Biochemist: What is the target, and where is its site?

Structural biologist: It is a glutaredoxin-like domain (DUF836) from Corynebacterium kutscheri. The site spans several strands and their neighbouring helices and loops. All structures and binding changes here are computed predictions, not measurements.

Biochemist: The target reads: MQHIVELMVRETCGSCKRIAEQIRPVIKQYNAIFIIRDVDLDPALSSEFGDRVPVIVVDGEEFACWEVDNNELAQALL

The starting antibody Fv reads: VH: EVQLVQSGPELKKPGASVKVSCKASGYSLTGDIINWVRQAPGQGLEWMGWIIVHIDEPTYADDFKGRFVFSLDTSVSTAYLQISSLKAEDTAVYYCERYSNETNWGQGTLVTVSS VL: DIQVTQSPSSLSASVGDRVTITCITSTDFFNEVNWYQQKPGKVPKLLISGNDTLEPGVPSRFSGSGSGTDFTLTISSLQPEDVATYYCLQGVLQPLTFGQGTKVEIK

Predicted structure:
Amino acid sequence: MQHIVELMVRETCGSCKRIAEQIRPVIKQYNAIFIIRDVDLDPALSSEFGDRVPVIVVDGEEFACWEVDNNELAQALL
Amino acid sequence: EVQLVQSGPELKKPGASVKVSCKASGYSLTGDIINWVRQAPGQGLEWMGWIIVHIDEPTYADDFKGRFVFSLDTSVSTAYLQISSLKAEDTAVYYCERYSNETNWGQGTLVTVSS
Amino acid sequence: DIQVTQSPSSLSASVGDRVTITCITSTDFFNEVNWYQQKPGKVPKLLISGNDTLEPGVPSRFSGSGSGTDFTLTISSLQPEDVATYYCLQGVLQPLTFGQGTKVEIK
Repeated sequence: MQHIVELMVRETCGSCKRIAEQIRPVIKQYNAIFIIRDVDLDPALSSEFGDRVPVIVVDGEEFACWEVDNNELAQALL
Repeated sequence: EVQLVQSGPELKKPGASVKVSCKASGYSLTGDIINWVRQAPGQGLEWMGWIIVHIDEPTYADDFKGRFVFSLDTSVSTAYLQISSLKAEDTAVYYCERYSNETNWGQGTLVTVSS
Repeated sequence: DIQVTQSPSSLSASVGDRVTITCITSTDFFNEVNWYQQKPGKVPKLLISGNDTLEPGVPSRFSGSGSGTDFTLTISSLQPEDVATYYCLQGVLQPLTFGQGTKVEIK
């Protein structure tokens, strides 16, 4: 099963780029699909995630926010 | 082997609607992202948006909000693009693309809108 | 609001020439660029993903590089079968955006 990793971001988010760079090697190693979504372009995303970016969503389910453990992410992408 | 097979060419009058199908074979659509890409005659590629299959949630580029609707029927592994209130400027080839670790393009569907 | 500008819009070169196509984005916020080849009358084909990863079956004369806002597709030794239009796609951050294309021809 190929996994989808979504990163919810916003333009004003100081740590979003850092988190994206941190997780990208794991996503690539496990051949997962990586998508970055700007929550300010979608009212539903802004309502659900806007106050908590960066948010990592794996296969449609929230995995982590603000910080992430790459080993735990790797386990979720098996 | 994985294939995306699109419905055949369409000739339509302004004001009509069209529904382009994109059927996956060799795999289930579950867990995929389907991009829709337009190419008007003699023009470049335009990203129209995508639909994330397991969420069943479409996202549209700004120029494609309104008359363009993406949908899925996972029971027959088929994605759809519906265009309503067709205009002459909708004349183009419409591609579906599987966004996965084995990316695939449909063969394209020519939609011609003329009076 | 991401703009992607490709250059040149067309070029003509001889067999064996090194060809370079450039893609510039309006933002450096987590850019990754894919490169596509579309031969006349054919569907597009992915050549390079993630800036520099060569897709299976793609000849090694194709390479990608770049970071930030500046990205490059290089054909080290142009061959007759490379006649095509090439597109870059900013492919990770929504909304995705294609460059306008670069038509490559043989002299």

Numbering is sequential along each chain. Binder residues carry VH or VL, and the others are the target's. Each step edits the template, the best design so far.

We begin with VH glycine 31 to tryptophan, VH tyrosine 99 to glutamate and VL phenylalanine 30 to valine. The glycine grazes Gln2 and Ile4, the tyrosine meets Ile33, and the phenylalanine lies against Ala20, Glu21, Arg24, Phe34 and Ile36. Upgrade or downgrade?

Structural biologist: A predicted downgrade. VH Trp31 reaches Met1 and Asp59, and VH Glu99 still meets Ile33, but VL Val30 keeps only Ala20. Valine may be too small for that patch.

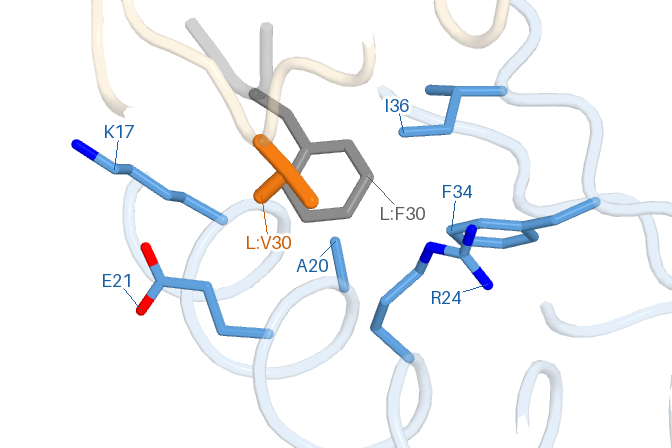
VL phenylalanine 30 (gray) to valine (orange), with target Ala20, Arg24, Phe34 and Ile36 (blue). In every panel, a dashed line is a polar contact in that particular model; the text counts only contacts that most of the models share.

Biochemist: Which way would VH glycine 31 to asparagine, VH asparagine 101 to proline and VL valine 92 to leucine move binding? VH Asn101 hydrogen-bonds to Gln2, and VL Val92 contacts Phe34 and Ile36.

Structural biologist: Upward, in the prediction, so this becomes the template. VH Asn31 hydrogen-bonds to Asp59 and the Gln2 backbone, VH Pro101 rests on Asn31, Ala32 and Ile33, and VL Leu92 keeps valine's contacts. Any of them could contribute.

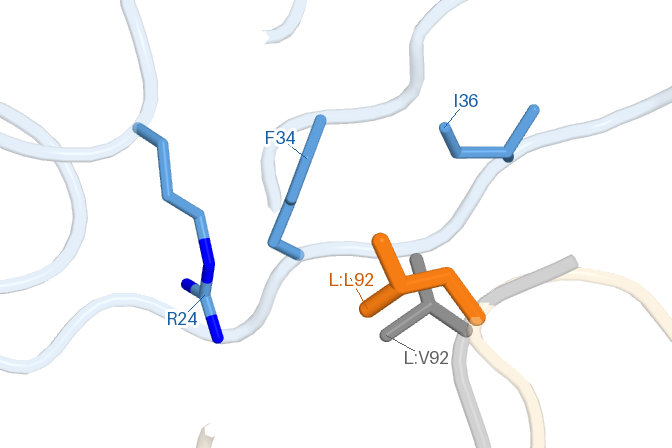
VL valine 92 to leucine, with target Arg24, Phe34 and Ile36.

Biochemist: Would VH histidine 54 to tyrosine and VH isoleucine 55 to asparagine leave binding unaffected? The histidine skims Ile4, Glu6, Asp59 and Gly60, and the isoleucine brushes Arg37.

Structural biologist: No, predicted binding rises, and both edits are kept. VH Tyr54 settles against Ile4, Asp59 and Gly60, hydrogen-bonding to Glu6 and the Gly60 backbone, while VH Asn55 has no lasting contact. Tyrosine's longer reach may help, though its effect isn't isolated.

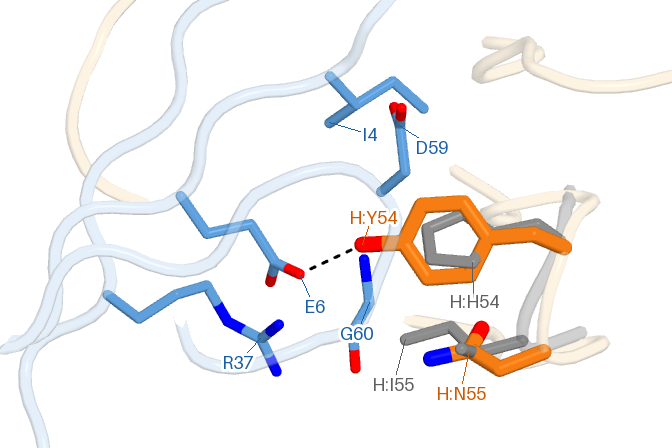
VH histidine 54 to tyrosine and isoleucine 55 to asparagine, with target Ile4, Glu6, Arg37 and Asp59.

Biochemist: Take VH asparagine 31 to glutamate, VH isoleucine 33 to leucine and VL phenylalanine 30 to methionine. The asparagine bonds to Gln2 and Asp59, the isoleucine touches Ile4 and Ile35, and the phenylalanine now contacts Val9, Cys16, Lys17, Ala20 and Ile36. Upgrade or downgrade?

Structural biologist: A modelled downgrade. VH Glu31 loses those hydrogen bonds and probably repels Asp59. VH Leu33 trades Ile4 for target Ile33, and VL Met30 loses Val9.

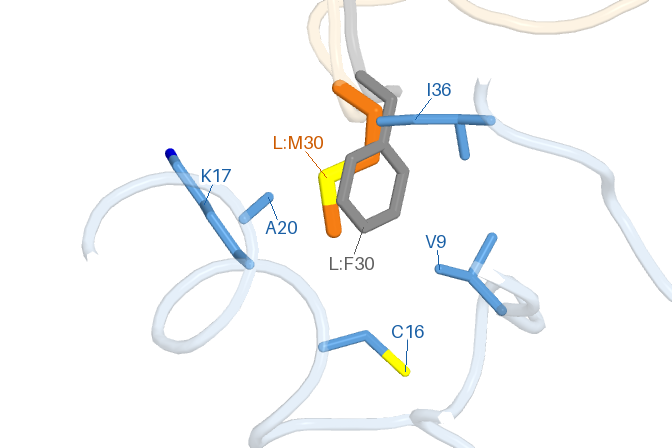
VL phenylalanine 30 to methionine, with target Val9, Lys17, Ala20 and Ile36.

Biochemist: Where would VL phenylalanine 29 to lysine, VL asparagine 31 to valine and VL glutamine 94 to alanine move binding? The phenylalanine covers Val9, Arg10 and Glu11, the asparagine has no stable partner, and the glutamine bonds to Ile36's backbone.

Structural biologist: Upward, as computed, giving a new template. VL Ala94 pairs backbone to backbone with Ile36, VL Lys29 only grazes Glu11 and Lys17, and VL Val31 stays unengaged. These contacts don't clearly explain the gain.

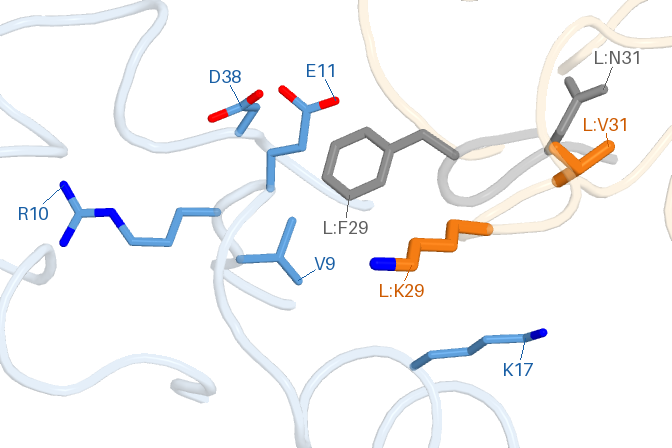
VL phenylalanine 29 to lysine and asparagine 31 to valine, with target Val9, Arg10, Glu11 and Lys17.

Biochemist: Is binding unaffected by VH isoleucine 52 to tyrosine and VL glutamate 32 to tryptophan? The isoleucine skims Ile4, Glu6, Ile35 and Arg37; the glutamate forms a salt bridge with Arg24.

Structural biologist: No, predicted binding drops. VH Tyr52 hydrogen-bonds to Glu6, and VL Trp32 spreads over Arg24, Ile27, Lys28 and Phe34. That may not repay losing the salt bridge and VL Ala94's backbone bond.

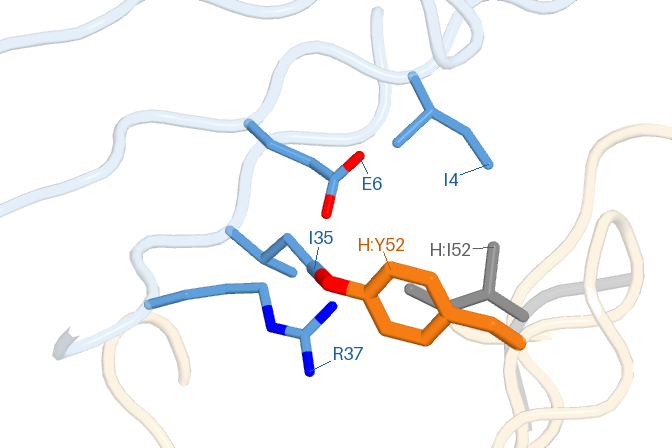
VH isoleucine 52 to tyrosine, with target Ile4, Glu6, Ile35 and Arg37.

Biochemist: Consider VL aspartate 28 to asparagine, VL glutamate 32 to aspartate and VL aspartate 52 to proline. The originals pair with Lys17, Arg24 and Lys28, respectively. Upgrade or downgrade?

Structural biologist: Neither; the prediction moves sideways, and the template stays. VL Asp32 keeps the Arg24 bridge while both lysine bridges go, suggesting those are more dispensable.

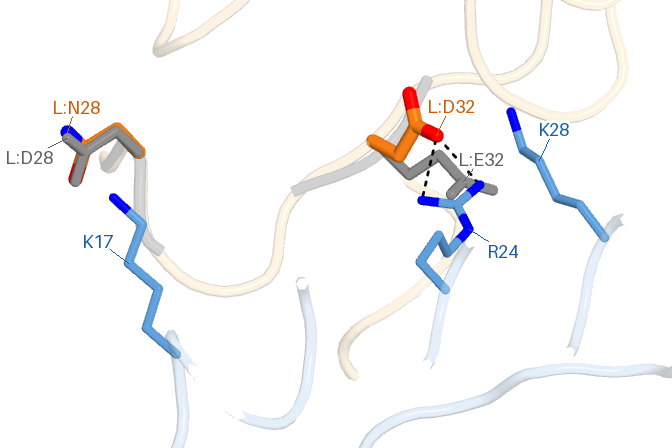
VL glutamate 32 to aspartate and aspartate 28 to asparagine, with target Lys17, Arg24 and Lys28.

Biochemist: In what direction would VH glutamate 57 to aspartate, VH tyrosine 99 to phenylalanine and VH proline 101 to asparagine move binding? The glutamate sits near Asp42, the tyrosine brushes Ile33, and the proline contacts Asn31 and Ala32.

Structural biologist: None; predicted binding stays put. VH Asp57 bridges to Arg37, VH Phe99 meets Ile35, and VH Asn101 bonds to Gln2 and Asn31. VH Ser100 loses Ile33, perhaps offsetting these.

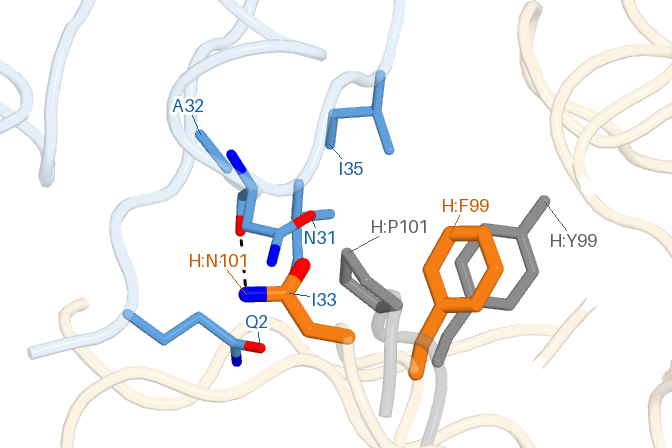
VH proline 101 to asparagine and tyrosine 99 to phenylalanine, with target Gln2, Asn31, Ile33 and Ile35.

Biochemist: VH Asp32 just reaches Ile4. Would VH aspartate 32 to serine with VH glutamate 57 to aspartate leave binding unaffected?

Structural biologist: Yes, essentially, as modelled. VH Ser32 remains peripheral. The Arg37 bridge appears again, but VH Asn31 loses Ile4 and Asp59, possibly an even trade.

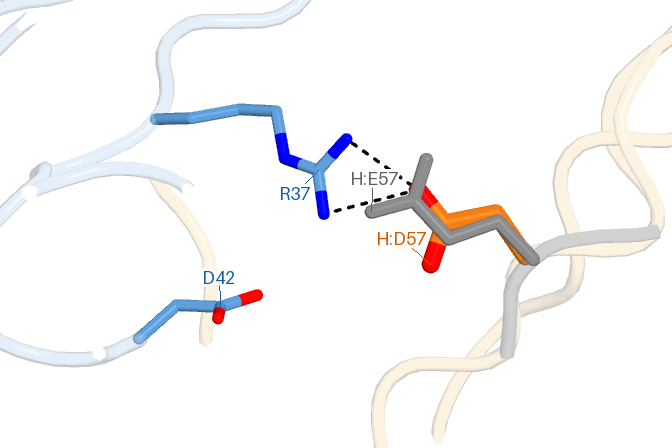
VH glutamate 57 to aspartate, with target Arg37 and Asp42.

Biochemist: Now VH glutamate 57 to aspartate joins VH asparagine 31 to methionine and VL leucine 93 to tryptophan. The asparagine bonds to Gln2 and Asp59; the leucine touches Ile36 and Arg37. Upgrade or downgrade?

Structural biologist: Neither, by prediction. VH Met31 lies along Gln2, His3, Ile4 and Asp59, so packing may substitute for hydrogen bonds. VL Trp93 meets Val9 and Ile36, and VH Asp57 pairs with Arg37 but remains near Asp42.

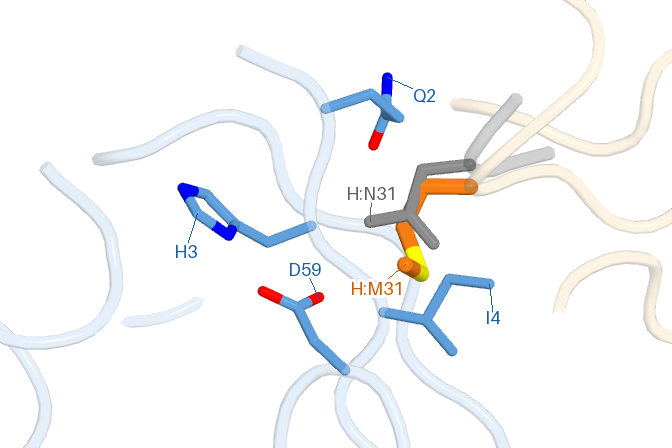
VH asparagine 31 to methionine, with target Gln2, His3, Ile4 and Asp59.

Biochemist: Which way does binding go with VH tyrosine 54 to arginine, VH serine 100 to aspartate and VL leucine 92 to asparagine? The tyrosine bonds to Glu6 and Gly60, the serine touches Ile33, and the leucine covers Phe34 and Ile36.

Structural biologist: Downward, as computed. VH Arg54 keeps only Asp59, VH Asp100 hardly reaches Ile33, and VL Asn92 retains just its backbone bond, while VL Ala94 loses its own. Such polar replacements probably suit these largely hydrophobic surfaces poorly.

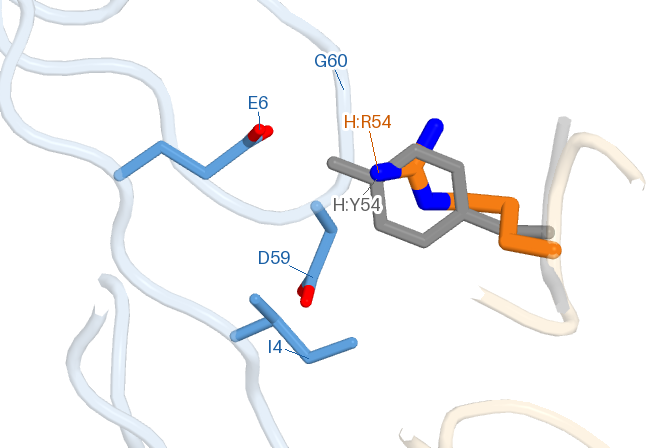
VH tyrosine 54 to arginine, with target Ile4, Glu6, Asp59 and Gly60.

Biochemist: Would VH tyrosine 99 to phenylalanine and VL lysine 29 to arginine leave binding unchanged? The tyrosine grazes Ile33, the lysine Glu11 and Lys17.

Structural biologist: Yes, little change is expected. VH Phe99 meets Ile35, and VL Arg29 bonds to the Glu11 and Cys13 backbones, perhaps merely replacing bonds to water.

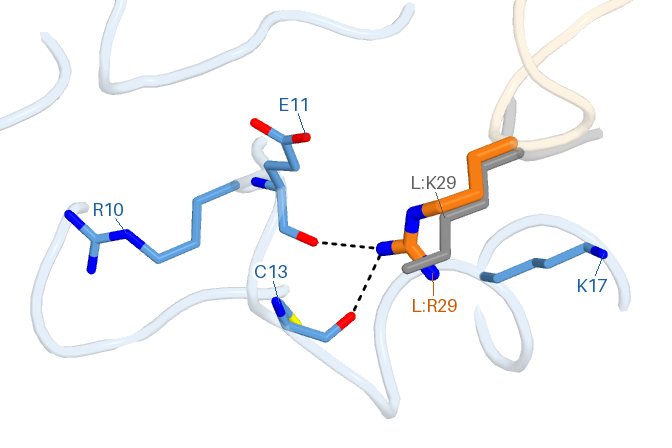
VL lysine 29 to arginine, with target Glu11, Cys13 and Lys17.

Biochemist: Take VH serine 100 to isoleucine, VL glutamate 32 to histidine and VL threonine 53 to leucine. The originals engage Ile33, Arg24 and Lys28, respectively. Upgrade or downgrade?

Structural biologist: A predicted downgrade. VL His32 replaces the Arg24 salt bridge with a hydrogen bond and packing, VL Leu53 loses the hydrogen bond to Lys28, and VH Ile100 only skims Ile33. Weaker pairing with the basic helix is a plausible cause.

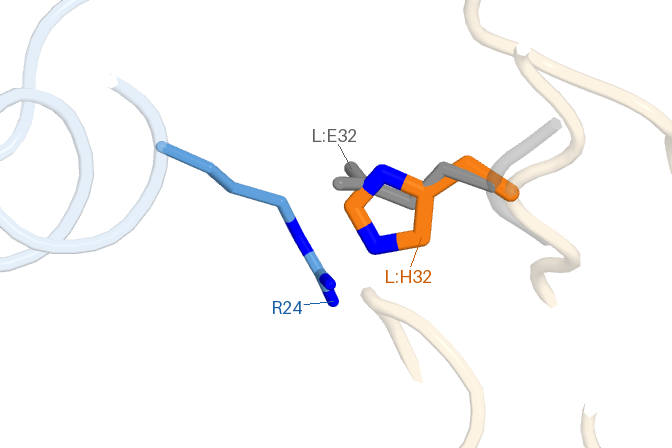
VL glutamate 32 to histidine, with target Arg24.

Biochemist: Where would VH tyrosine 54 to leucine and VL leucine 93 to glutamine move binding? The tyrosine bonds to Glu6 and Gly60; VL Leu93 touches Ile36 and Arg37.

Structural biologist: Modelled binding stays put. VH Leu54 keeps only Asp59 and VL Gln93 only Ile36, and VL Ala94's backbone bond goes. The contacts don't explain this tolerance.

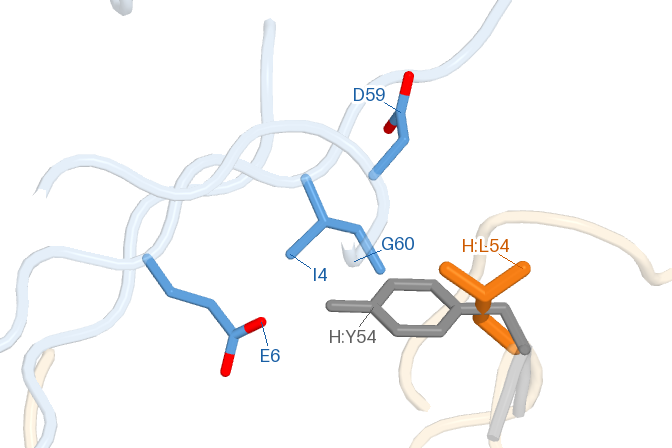
VH tyrosine 54 to leucine, with target Ile4, Glu6, Asp59 and Gly60.

Biochemist: Is binding unaffected by VH aspartate 56 to asparagine, VH tyrosine 99 to phenylalanine and VH serine 100 to threonine? The aspartate has no steady partner; the others border Ile33.

Structural biologist: Essentially, yes, in the prediction. VH Asn56 stays free, VH Phe99 brushes Ile33 and Ile35, and VH Thr100 retains Ile33. These edits seem too conservative to matter.

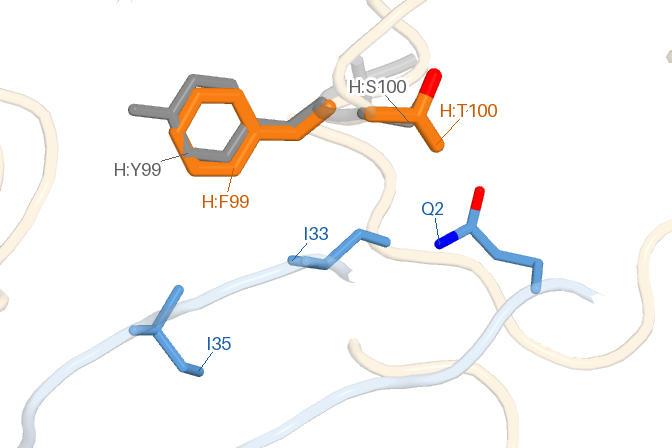
VH serine 100 to threonine and tyrosine 99 to phenylalanine, with target Gln2, Ile33 and Ile35.

Biochemist: Suppose those same VH 99 and 100 edits accompany VH isoleucine 52 to leucine, where the isoleucine skims Ile4, Glu6, Ile35 and Arg37. Upgrade or downgrade?

Structural biologist: Neither; a computed sideways move. VH Leu52 only brushes Glu6, Ile35 and Arg37, apparently exchanging one loose fit for another.

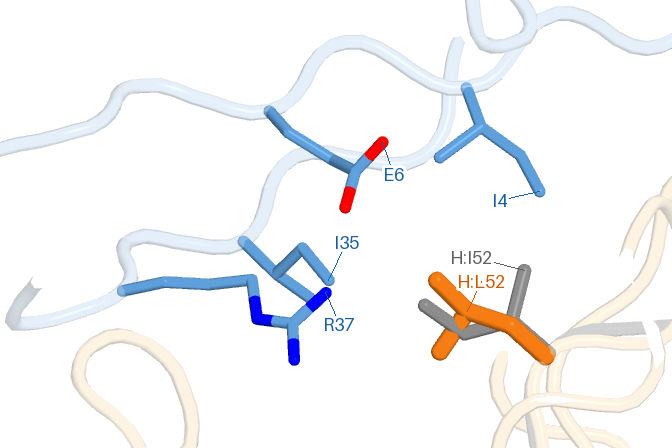
VH isoleucine 52 to leucine, with target Ile4, Glu6, Ile35 and Arg37.

Biochemist: In what direction would VH tryptophan 50 to isoleucine, VH threonine 59 to aspartate and VH glutamate 102 to tyrosine move binding? The tryptophan rests on Ile35; the others graze Arg37 and Asn31, respectively.

Structural biologist: No direction is predicted. VH Asp59 bridges to Arg37 and VH Tyr102 engages Gln2 and Ile33, but VH Ile50 scarcely reaches Ile35. Gains and losses may cancel.

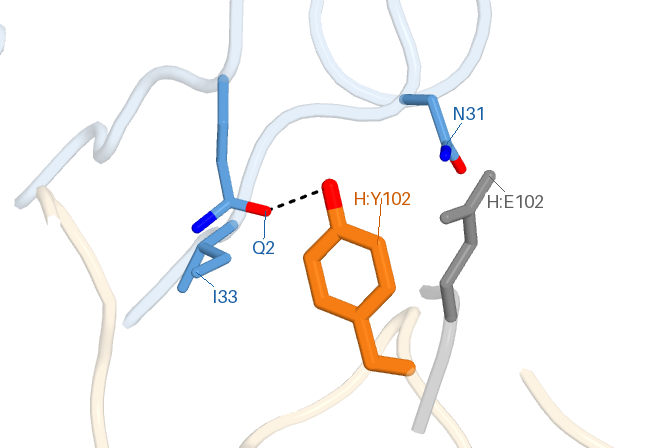
VH glutamate 102 to tyrosine, with target Gln2, Asn31 and Ile33.

Biochemist: Which design comes out best?

Structural biologist: The template from step five, carrying VH Asn31, Tyr54, Asn55 and Pro101 with VL Lys29, Val31, Leu92 and Ala94. Its predicted binding is far better than the start's, with a confidently modelled interface. It reads: VH: EVQLVQSGPELKKPGASVKVSCKASGYSLTNDIINWVRQAPGQGLEWMGWIIVYNDEPTYADDFKGRFVFSLDTSVSTAYLQISSLKAEDTAVYYCERYSPETNWGQGTLVTVSS VL: DIQVTQSPSSLSASVGDRVTITCITSTDKFVEVNWYQQKPGKVPKLLISGNDTLEPGVPSRFSGSGSGTDFTLTISSLQPEDVATYYCLQGLLAPLTFGQGTKVEIK

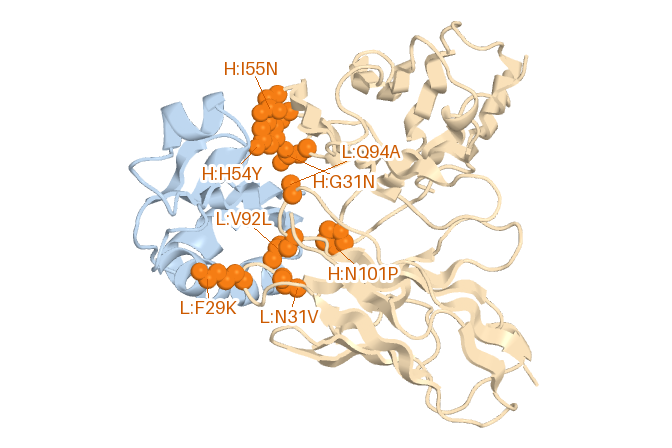
The final complex, with the target pale blue, the binder pale orange and changed side chains as orange spheres.

Biochemist: So what does this target want?

Structural biologist: The predictions favor hydrophobic cover for its strands: a large ring at VL 30 between Ala20 and Ile36, VL Leu92 over Phe34 and Ile36, and VH Ile33 and VH Trp50 on Ile35. The backbones of VL 92 and 94 pair with Ile36. They also favor an acid at VL 32 facing Arg24, and neutral residues near Asp59: asparagine or methionine at VH 31, tyrosine or leucine at VH 54.

They discourage shrinking VL 30, removing the acid at VL 32, or introducing glutamate at VH 31, arginine at VH 54 or asparagine at VL 92. Added salt bridges to Arg37 bring no evident gain. Because every step combines edits, each single-position preference remains an inference.